Client: My target is phosphoserine phosphatase from Betaproteobacteria: MNLVIQSPAPLDTVHHKPLLGLARGSRLTPIDAHALRIEHAEPAQRADLEVYCGTHQLDYAFVEAGRTLADFGLVAMDMDSTLITIECIDEIADFCGLKAEVAAITEASMRGEIKDFNESLTRRVALLKGLDASALERVYEERLQLSPGAEKMLAGAKAAGLKTLLVSGGFTFFTERLKARLGLDYTRANTLEIVDGKLTGRVIGEIVNADVKARTLAETCAQIGIEPGRAIAMGDGSNDLKMMGVAGLSVAFRAKPVVREAASVAFNFVGLDGLLRLF

The starting design is a 70-residue minibinder: GVEEHLRRQNLDRRFIRQALRFLLKNHYEEYDEMTNLFNYYEAGDREKVIDTLDELGRKHPDFAYHLRRL

This is the structural model for those sequences.
Amino acid sequence: MNLVIQSPAPLDTVHHKPLLGLARGSRLTPIDAHALRIEHAEPAQRADLEVYCGTHQLDYAFVEAGRTLADFGLVAMDMDSTLITIECIDEIADFCGLKAEVAAITEASMRGEIKDFNESLTRRVALLKGLDASALERVYEERLQLSPGAEKMLAGAKAAGLKTLLVSGGFTFFTERLKARLGLDYTRANTLEIVDGKLTGRVIGEIVNADVKARTLAETCAQIGIEPGRAIAMGDGSNDLKMMGVAGLSVAFRAKPVVREAASVAFNFVGLDGLLRLF
Amino acid sequence: GVEEHLRRQNLDRRFIRQALRFLLKNHYEEYDEMTNLFNYYEAGDREKVIDTLDELGRKHPDFAYHLRRL
Repeated sequence: MNLVIQSPAPLDTVHHKPLLGLARGSRLTPIDAHALRIEHAEPAQRADLEVYCGTHQLDYAFVEAGRTLADFGLVAMDMDSTLITIECIDEIADFCGLKAEVAAITEASMRGEIKDFNESLTRRVALLKGLDASALERVYEERLQLSPGAEKMLAGAKAAGLKTLLVSGGFTFFTERLKARLGLDYTRANTLEIVDGKLTGRVIGEIVNADVKARTLAETCAQIGIEPGRAIAMGDGSNDLKMMGVAGLSVAFRAKPVVREAASVAFNFVGLDGLLRLF
Repeated sequence: GVEEHLRRQNLDRRFIRQALRFLLKNHYEEYDEMTNLFNYYEAGDREKVIDTLDELGRKHPDFAYHLRRL
């Protein structure tokens, strides 16, 4: 196994000897100023490496030697808190003075009082009834920002021949704009119903939950003629776990603890472009 | 059941991570129980960790086999 170590700041060479020793590897090679690779690293050393890396704000990944980014055909990613830095529904709620009410539903869901994502989303969207649809444009223009390294990651993936899929429990208003802006190949998201320029408080069609995300990834793989094992799935939340299970490589991006523990790789400190350095 | 085996284990972070990764790869439909498992572990609730793992092992024989090898 190769061990890839990455740092958001230039990686201090003081870490080279400790990392090589902890990994019980045979050779350390710098990739660039922010990353290094250790050959023949021992996966049994993961616990010790995790402690060291967490202490020093380094991300680590065990990667099978000889794999390249071009071995994959699809990168699938979540939108909220993954491709972008915000939760769009929270920002929409803030414009209408309902952020506390929306957060209360999220908190009830987290306490297990609302166990179904579909119910949670339906209740949160219902609170937006009557809001002028111009608020969506304001969130996009004033609040929405790409996560660090997003554009570089997408450019690198496209250069390697990968298709891109944005699959989200968020809204088509944002995913369609991001699709055009970033040149994404495929998108799937929830559609807010708008009548006479106002949100009705309803979502049109099937709600994009964990099952739908996983199904969409598999269907997209079929459309482009690849097996799901040639897909990469990136996300931050529990609703991404099912999609990650279908994919051949999973990346937990600044993720919930269970997602971070279960995924193939975790990026806790680096941007999305950390994907390009794994190979 | 694997309950007796689990009571002999440390059930440390490495054990829990290996259990979660097996479930993700082979039984991703259990993602709610994966979240519960990790939350019980983080809370130090050893009995609920054991109960959750044992119940999943009864539901999924391949998972029970995996747990005995950890």

Where does it sit?

Consultant: Every structure and binding verdict here comes from prediction, not measurement. The binder's helices 2 and 3 lie against a mostly helical site that includes target residues L241 to V246 and P257 to S264. Binder residues L20, L24, Y28, Y31 and F38 provide packing, R13 and R17 form salt bridges, and R21 hydrogen-bonds to the target's backbone. Each step is compared with the parent sequence, meaning the best design so far.

Client: In helix 3, T35 only grazes the target's S238 and V258. What does T35V do?

Consultant: It is computed to be favorable and joins the parent sequence. V35 packs against target G112 and V258. Valine resembles threonine with a methyl in place of the hydroxyl, which probably suits this nonpolar contact better.

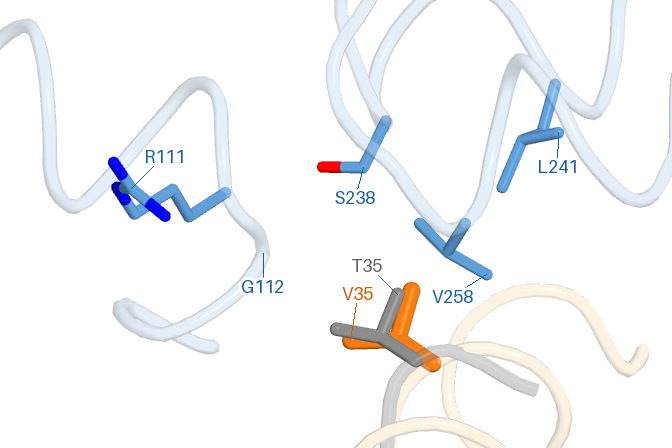
T35V near target G112, S238 and V258, with the old side chain gray, the new one orange and target residues blue. These views use one predicted model apiece and draw its polar contacts as dashes; only those that persist from model to model count as bonds in the text.

Client: What about Y31M/M34W, also in helix 3? Y31 rests against target A210, L241 and K242, while M34 hardly reaches target V258 and A262.

Consultant: The pair is computed to be strongly unfavorable, so the parent sequence stands. No reliable bound arrangement emerges. Tryptophan may be too bulky at position 34, but the effects of the two swaps cannot be separated.

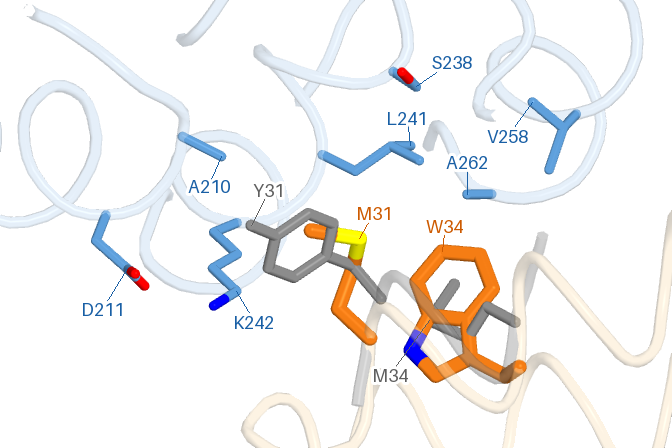
Y31M/M34W with target A210, L241, K242, V258 and A262.

Client: The binder's loop residue Y28 lies against target K242, G245 and V246, and Y31 shares that lysine. How does Y28R/Y31F fare?

Consultant: This step is computed to be unfavorable and is dropped. R28 keeps the same neighbors, while F31 touches target S238, L241 and K242 but no longer A210. Farther away, binder R17 loses its salt bridges to target E50 and E261, though it gains packing and a backbone hydrogen bond with the latter. The binder may have shifted at the expense of its charge pairing.

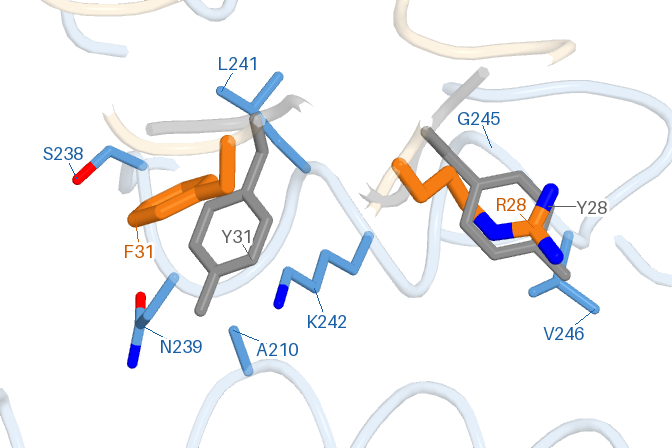
Y28R/Y31F with target S238, L241, K242, G245 and V246.

Client: And F38Q/G57A? F38 in helix 3 covers target P257, V258 and E261, and G57 in helix 4 has no lasting contact with the target.

Consultant: Together they are computed to be highly unfavorable, with no dependable placement for the binder. Polar glutamine plausibly makes a poor cover for proline and valine, although G57A could also disturb the binder's own fold.

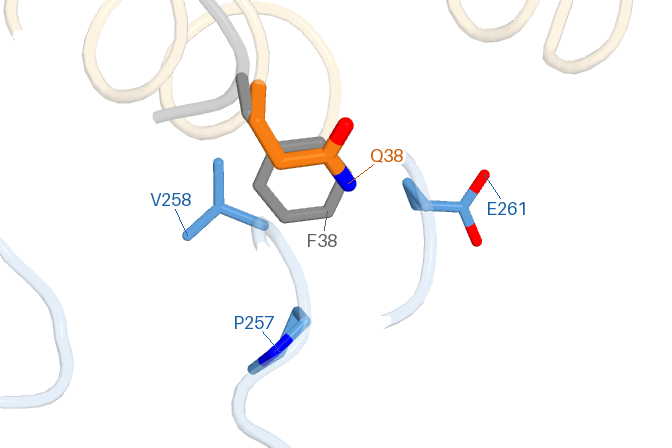
F38Q beside target P257, V258 and E261.

Client: V35 now sits against target G112 and V258. What happens with V35H?

Consultant: Histidine there is computed to be very unfavorable, so valine stays. The model cannot settle on a complex. A larger, more polar ring probably does not fit a space that accepts threonine or valine.

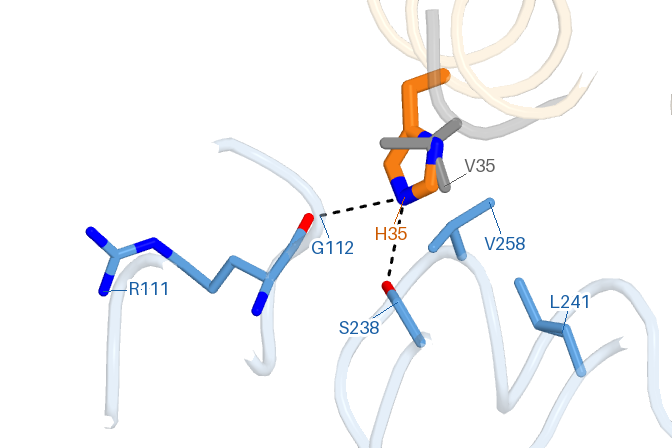
V35H near target R111, G112 and V258.

Client: E29, in the binder's loop, just brushes target K242. What about E29M?

Consultant: That swap is computed to be strongly unfavorable, and the binder's position becomes uncertain. So slight a contact does not explain the result, though losing a negative charge near the lysine might contribute.

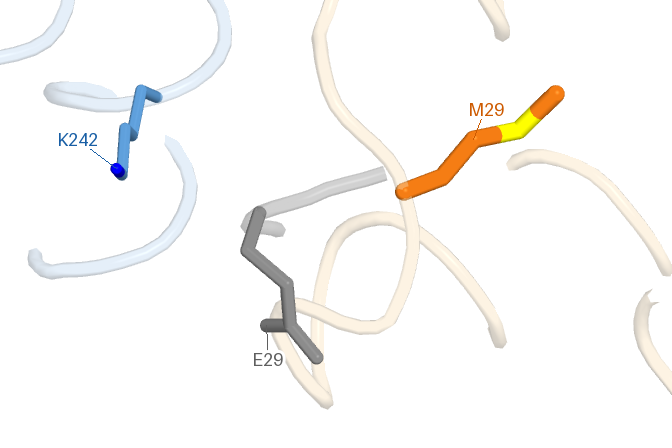
E29M near target K242, with the variant laid onto the earlier design's pose.

Client: N36 in helix 3 has no steady partner on the target, and F38 contacts target P257, V258 and E261. How does N36D/F38M do?

Consultant: It is computed to be favorable, and both swaps are carried forward. D36 forms a salt bridge with target K115, and M38 covers the same residues as the phenylalanine. Binder R17 also gains packing against target E261, as does binder L20 against target V258 and A262. A new charge pair alongside preserved nonpolar cover could explain the gain, but neither swap can be credited alone.

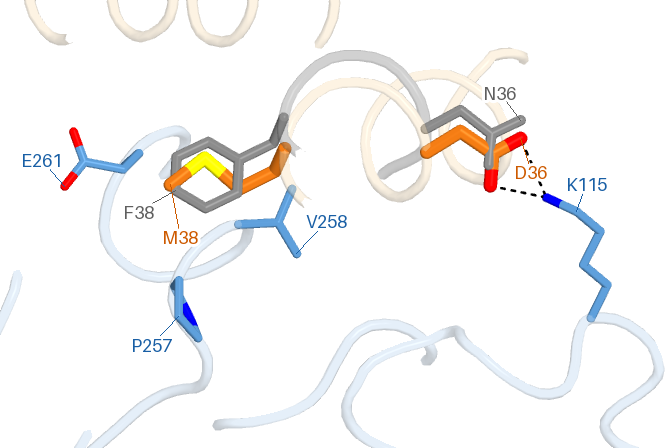
N36D/F38M with target K115, P257, V258 and E261.

Client: In helix 2, L24 nestles among target L241, M244, G245 and A262, while binder Y28 meets target K242, G245 and V246. What comes of L24V/Y28I?

Consultant: The combination is computed to be heavily unfavorable and yields no trustworthy complex. Both replacements are smaller and branch near the backbone, so either might leave a gap against the target helix.

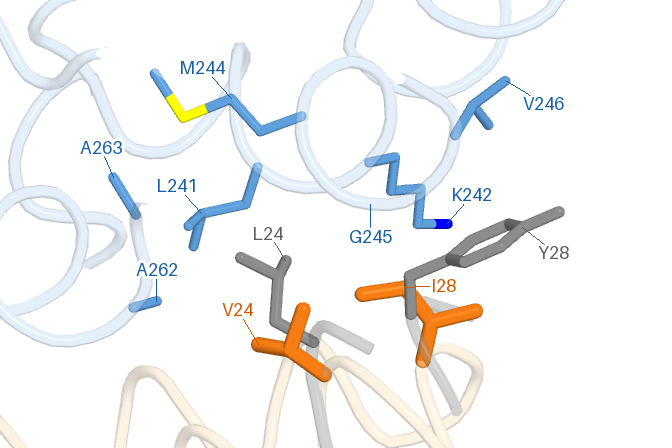
L24V/Y28I with target L241, K242, M244, G245, V246 and A262.

Client: Then R21Y/L24I? L24 has those same neighbors. R21, also in helix 2, lies near target R46, touches A262 and hydrogen-bonds to the backbone of A263.

Consultant: This too is computed to be strongly unfavorable, without a clear docking position. Tyrosine may fail to reproduce arginine's hydrogen bond, or isoleucine's shape may fit less well than leucine's.

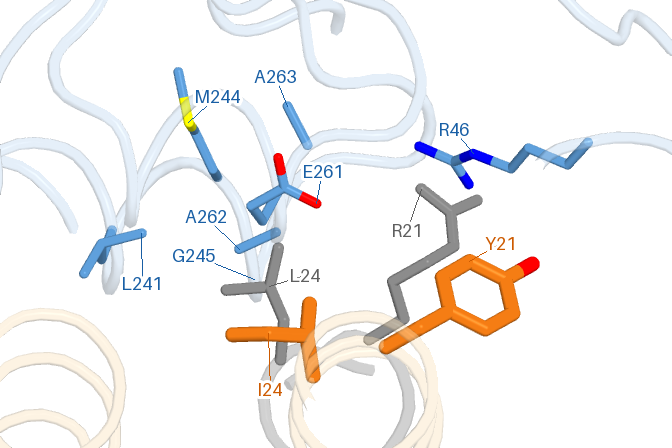
R21Y/L24I with target R46, L241, M244, A262 and A263.

Client: Besides those contacts, R21 puts a positive charge close to target R46. What does R21D do alone?

Consultant: Reversing the charge is computed to be very unfavorable, and no convincing interface remains. Aspartate is short and cannot donate a hydrogen bond to a backbone carbonyl. Arginine's reach and bonding apparently outweigh any repulsion.

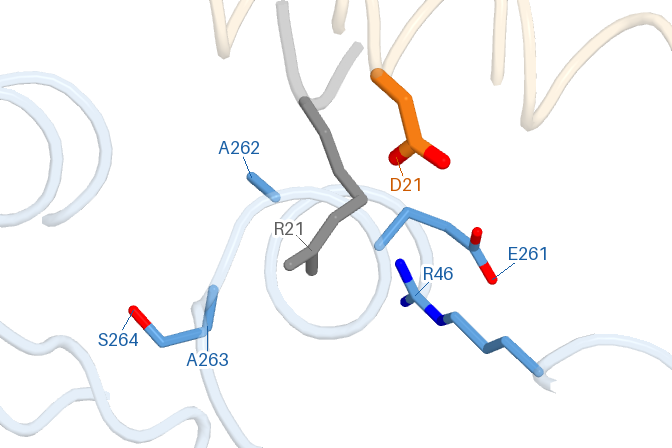
R21D near target R46, A262 and A263.

Client: And L24Q alone, where the leucine meets target L241, M244, G245 and A262?

Consultant: It is computed to be highly unfavorable. Q24 hydrogen-bonds to the backbone of target L241 and still touches A262, but no longer packs against M244 or G245. Binder R17 and L20 lose packing too. One hydrogen bond seems a poor trade for a well-filled nonpolar pocket.

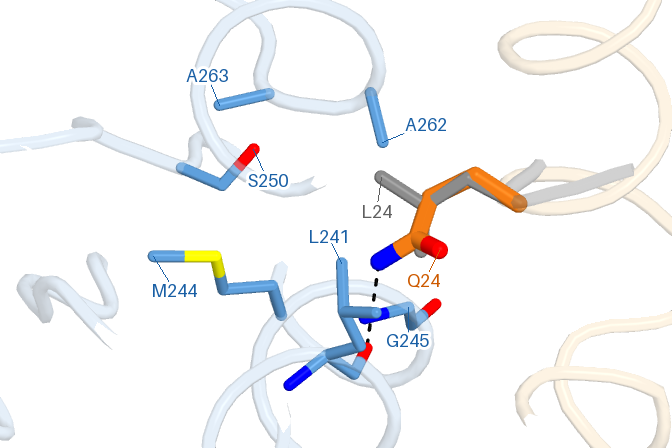
L24Q among target L241, M244, G245 and A262.

Client: R17 in helix 2 leans on target R46 and E261 and forms salt bridges with E50 and E261. What about R17K?

Consultant: Lysine is computed to be strongly unfavorable. Yet K17 keeps those contacts and adds a hydrogen bond to the backbone of target E261, while binder R14 picks up target A47. The contacts do not explain the outcome. Arginine's broader charged group may simply span two glutamates better.

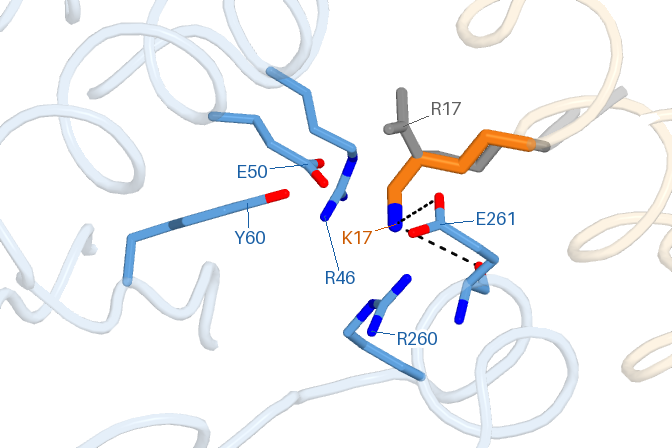
R17K with target R46, E50 and E261.

Client: How does Y28E go, given that the tyrosine lies across target K242, G245 and V246?

Consultant: The swap is computed to be very unfavorable, leaving the binder without a reliable placement. Glutamate could in principle pair with the lysine, but it probably cannot replace a ring's cover over glycine and valine.

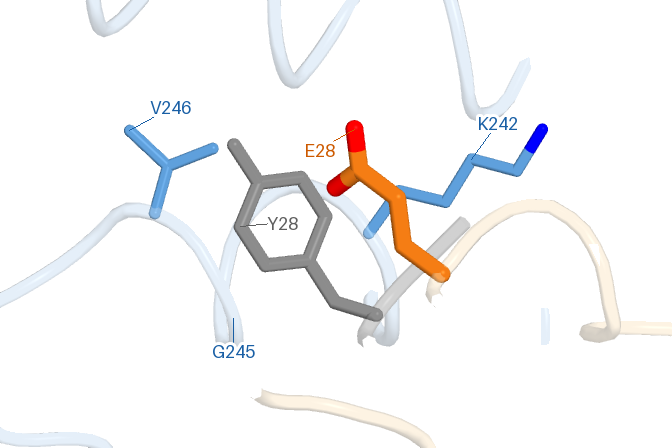
Y28E beside target K242, G245 and V246.

Client: What about L24V/M38R? L24 fills the pocket between target M244 and A262, and M38 covers target P257, V258 and E261.

Consultant: That step is computed to be heavily unfavorable, and its contacts cannot be assigned with confidence. Valine may underfill the pocket, arginine may bring charge onto a largely nonpolar patch, or both.

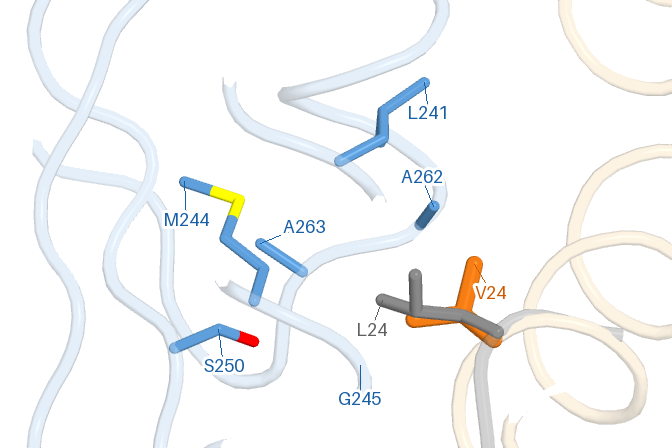
L24V near target L241, M244, G245 and A262, with the variant laid onto the earlier design's pose.

Client: In the parent sequence, Y31 touches target A210, L241 and K242 and hydrogen-bonds to D211. What does Y31A do?

Consultant: It is computed to be strongly favorable and enters the parent sequence. A31 retains only target L241 and K242, so the contacts alone do not account for the gain. Perhaps the ring crowds the interface, or alanine steadies helix 3. The earlier methionine and phenylalanine are also bulky, though each comes with another swap.

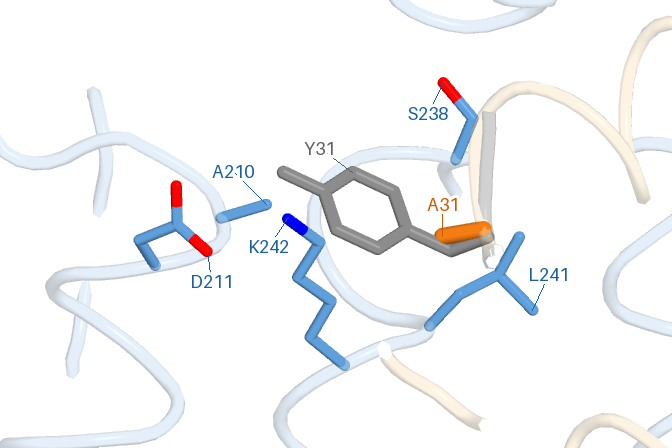
Y31A with target A210, D211, L241 and K242.

Client: And L24V/D32R? L24 still contacts target L241, M244, G245 and A262. D32 in helix 3 rests against target K115 and makes a backbone hydrogen bond to it.

Consultant: The pair is computed to be highly unfavorable and is not kept. V24 reaches only target L241 and A262, and R32 hydrogen-bonds to the backbone of target G112 and I114. Binder D36 loses its salt bridge, and binder L20 and V35 each lose some packing. An underfilled pocket and a positive charge near target K115 are both plausible causes.

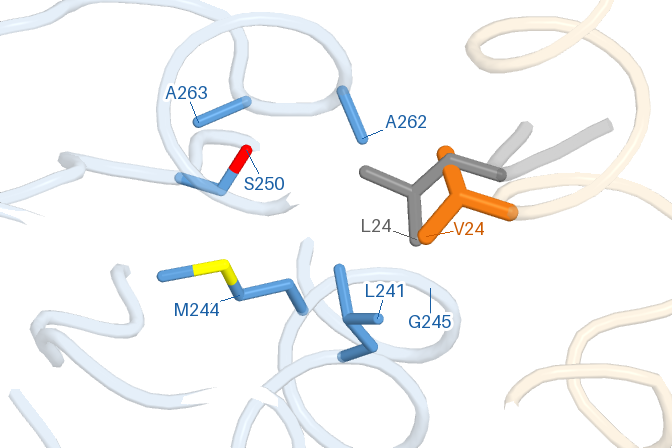
L24V among target L241, M244, G245 and A262.

Client: Which design comes out best overall?

Consultant: The one carrying Y31A/T35V/N36D/F38M, which is computed to be far more favorable than the start and has a confidently predicted interface: GVEEHLRRQNLDRRFIRQALRFLLKNHYEEADEMVDLMNYYEAGDREKVIDTLDELGRKHPDFAYHLRRL

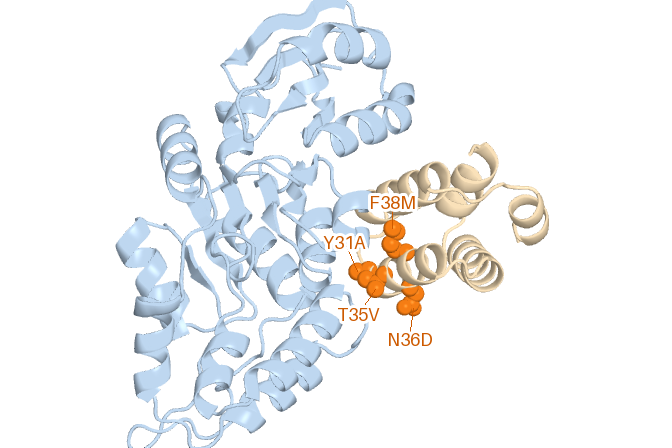
The whole final complex, with the target pale blue, the binder pale orange and side chains that differ from the start as orange spheres.

Client: So what does this target want from a binder?

Consultant: The predictions favor a nonpolar center: leucine at binder position 24 between target M244 and A262, L20 and a compact V35 against target V258, and Y28 over target G245 and V246. They prefer alanine to tyrosine at 31 and accept methionine or phenylalanine at 38, over target P257.

Around that center, they favor arginine at 17 for target E50 and E261, arginine at 21 for the backbone of target A263, and keeping binder E29. Aspartate at 36, paired with target K115, is favored in combination with binder M38. They argue against polar replacements at 24, 28 and 35, against reversing the charge at 21, and against assuming that lysine can stand in for arginine at 17.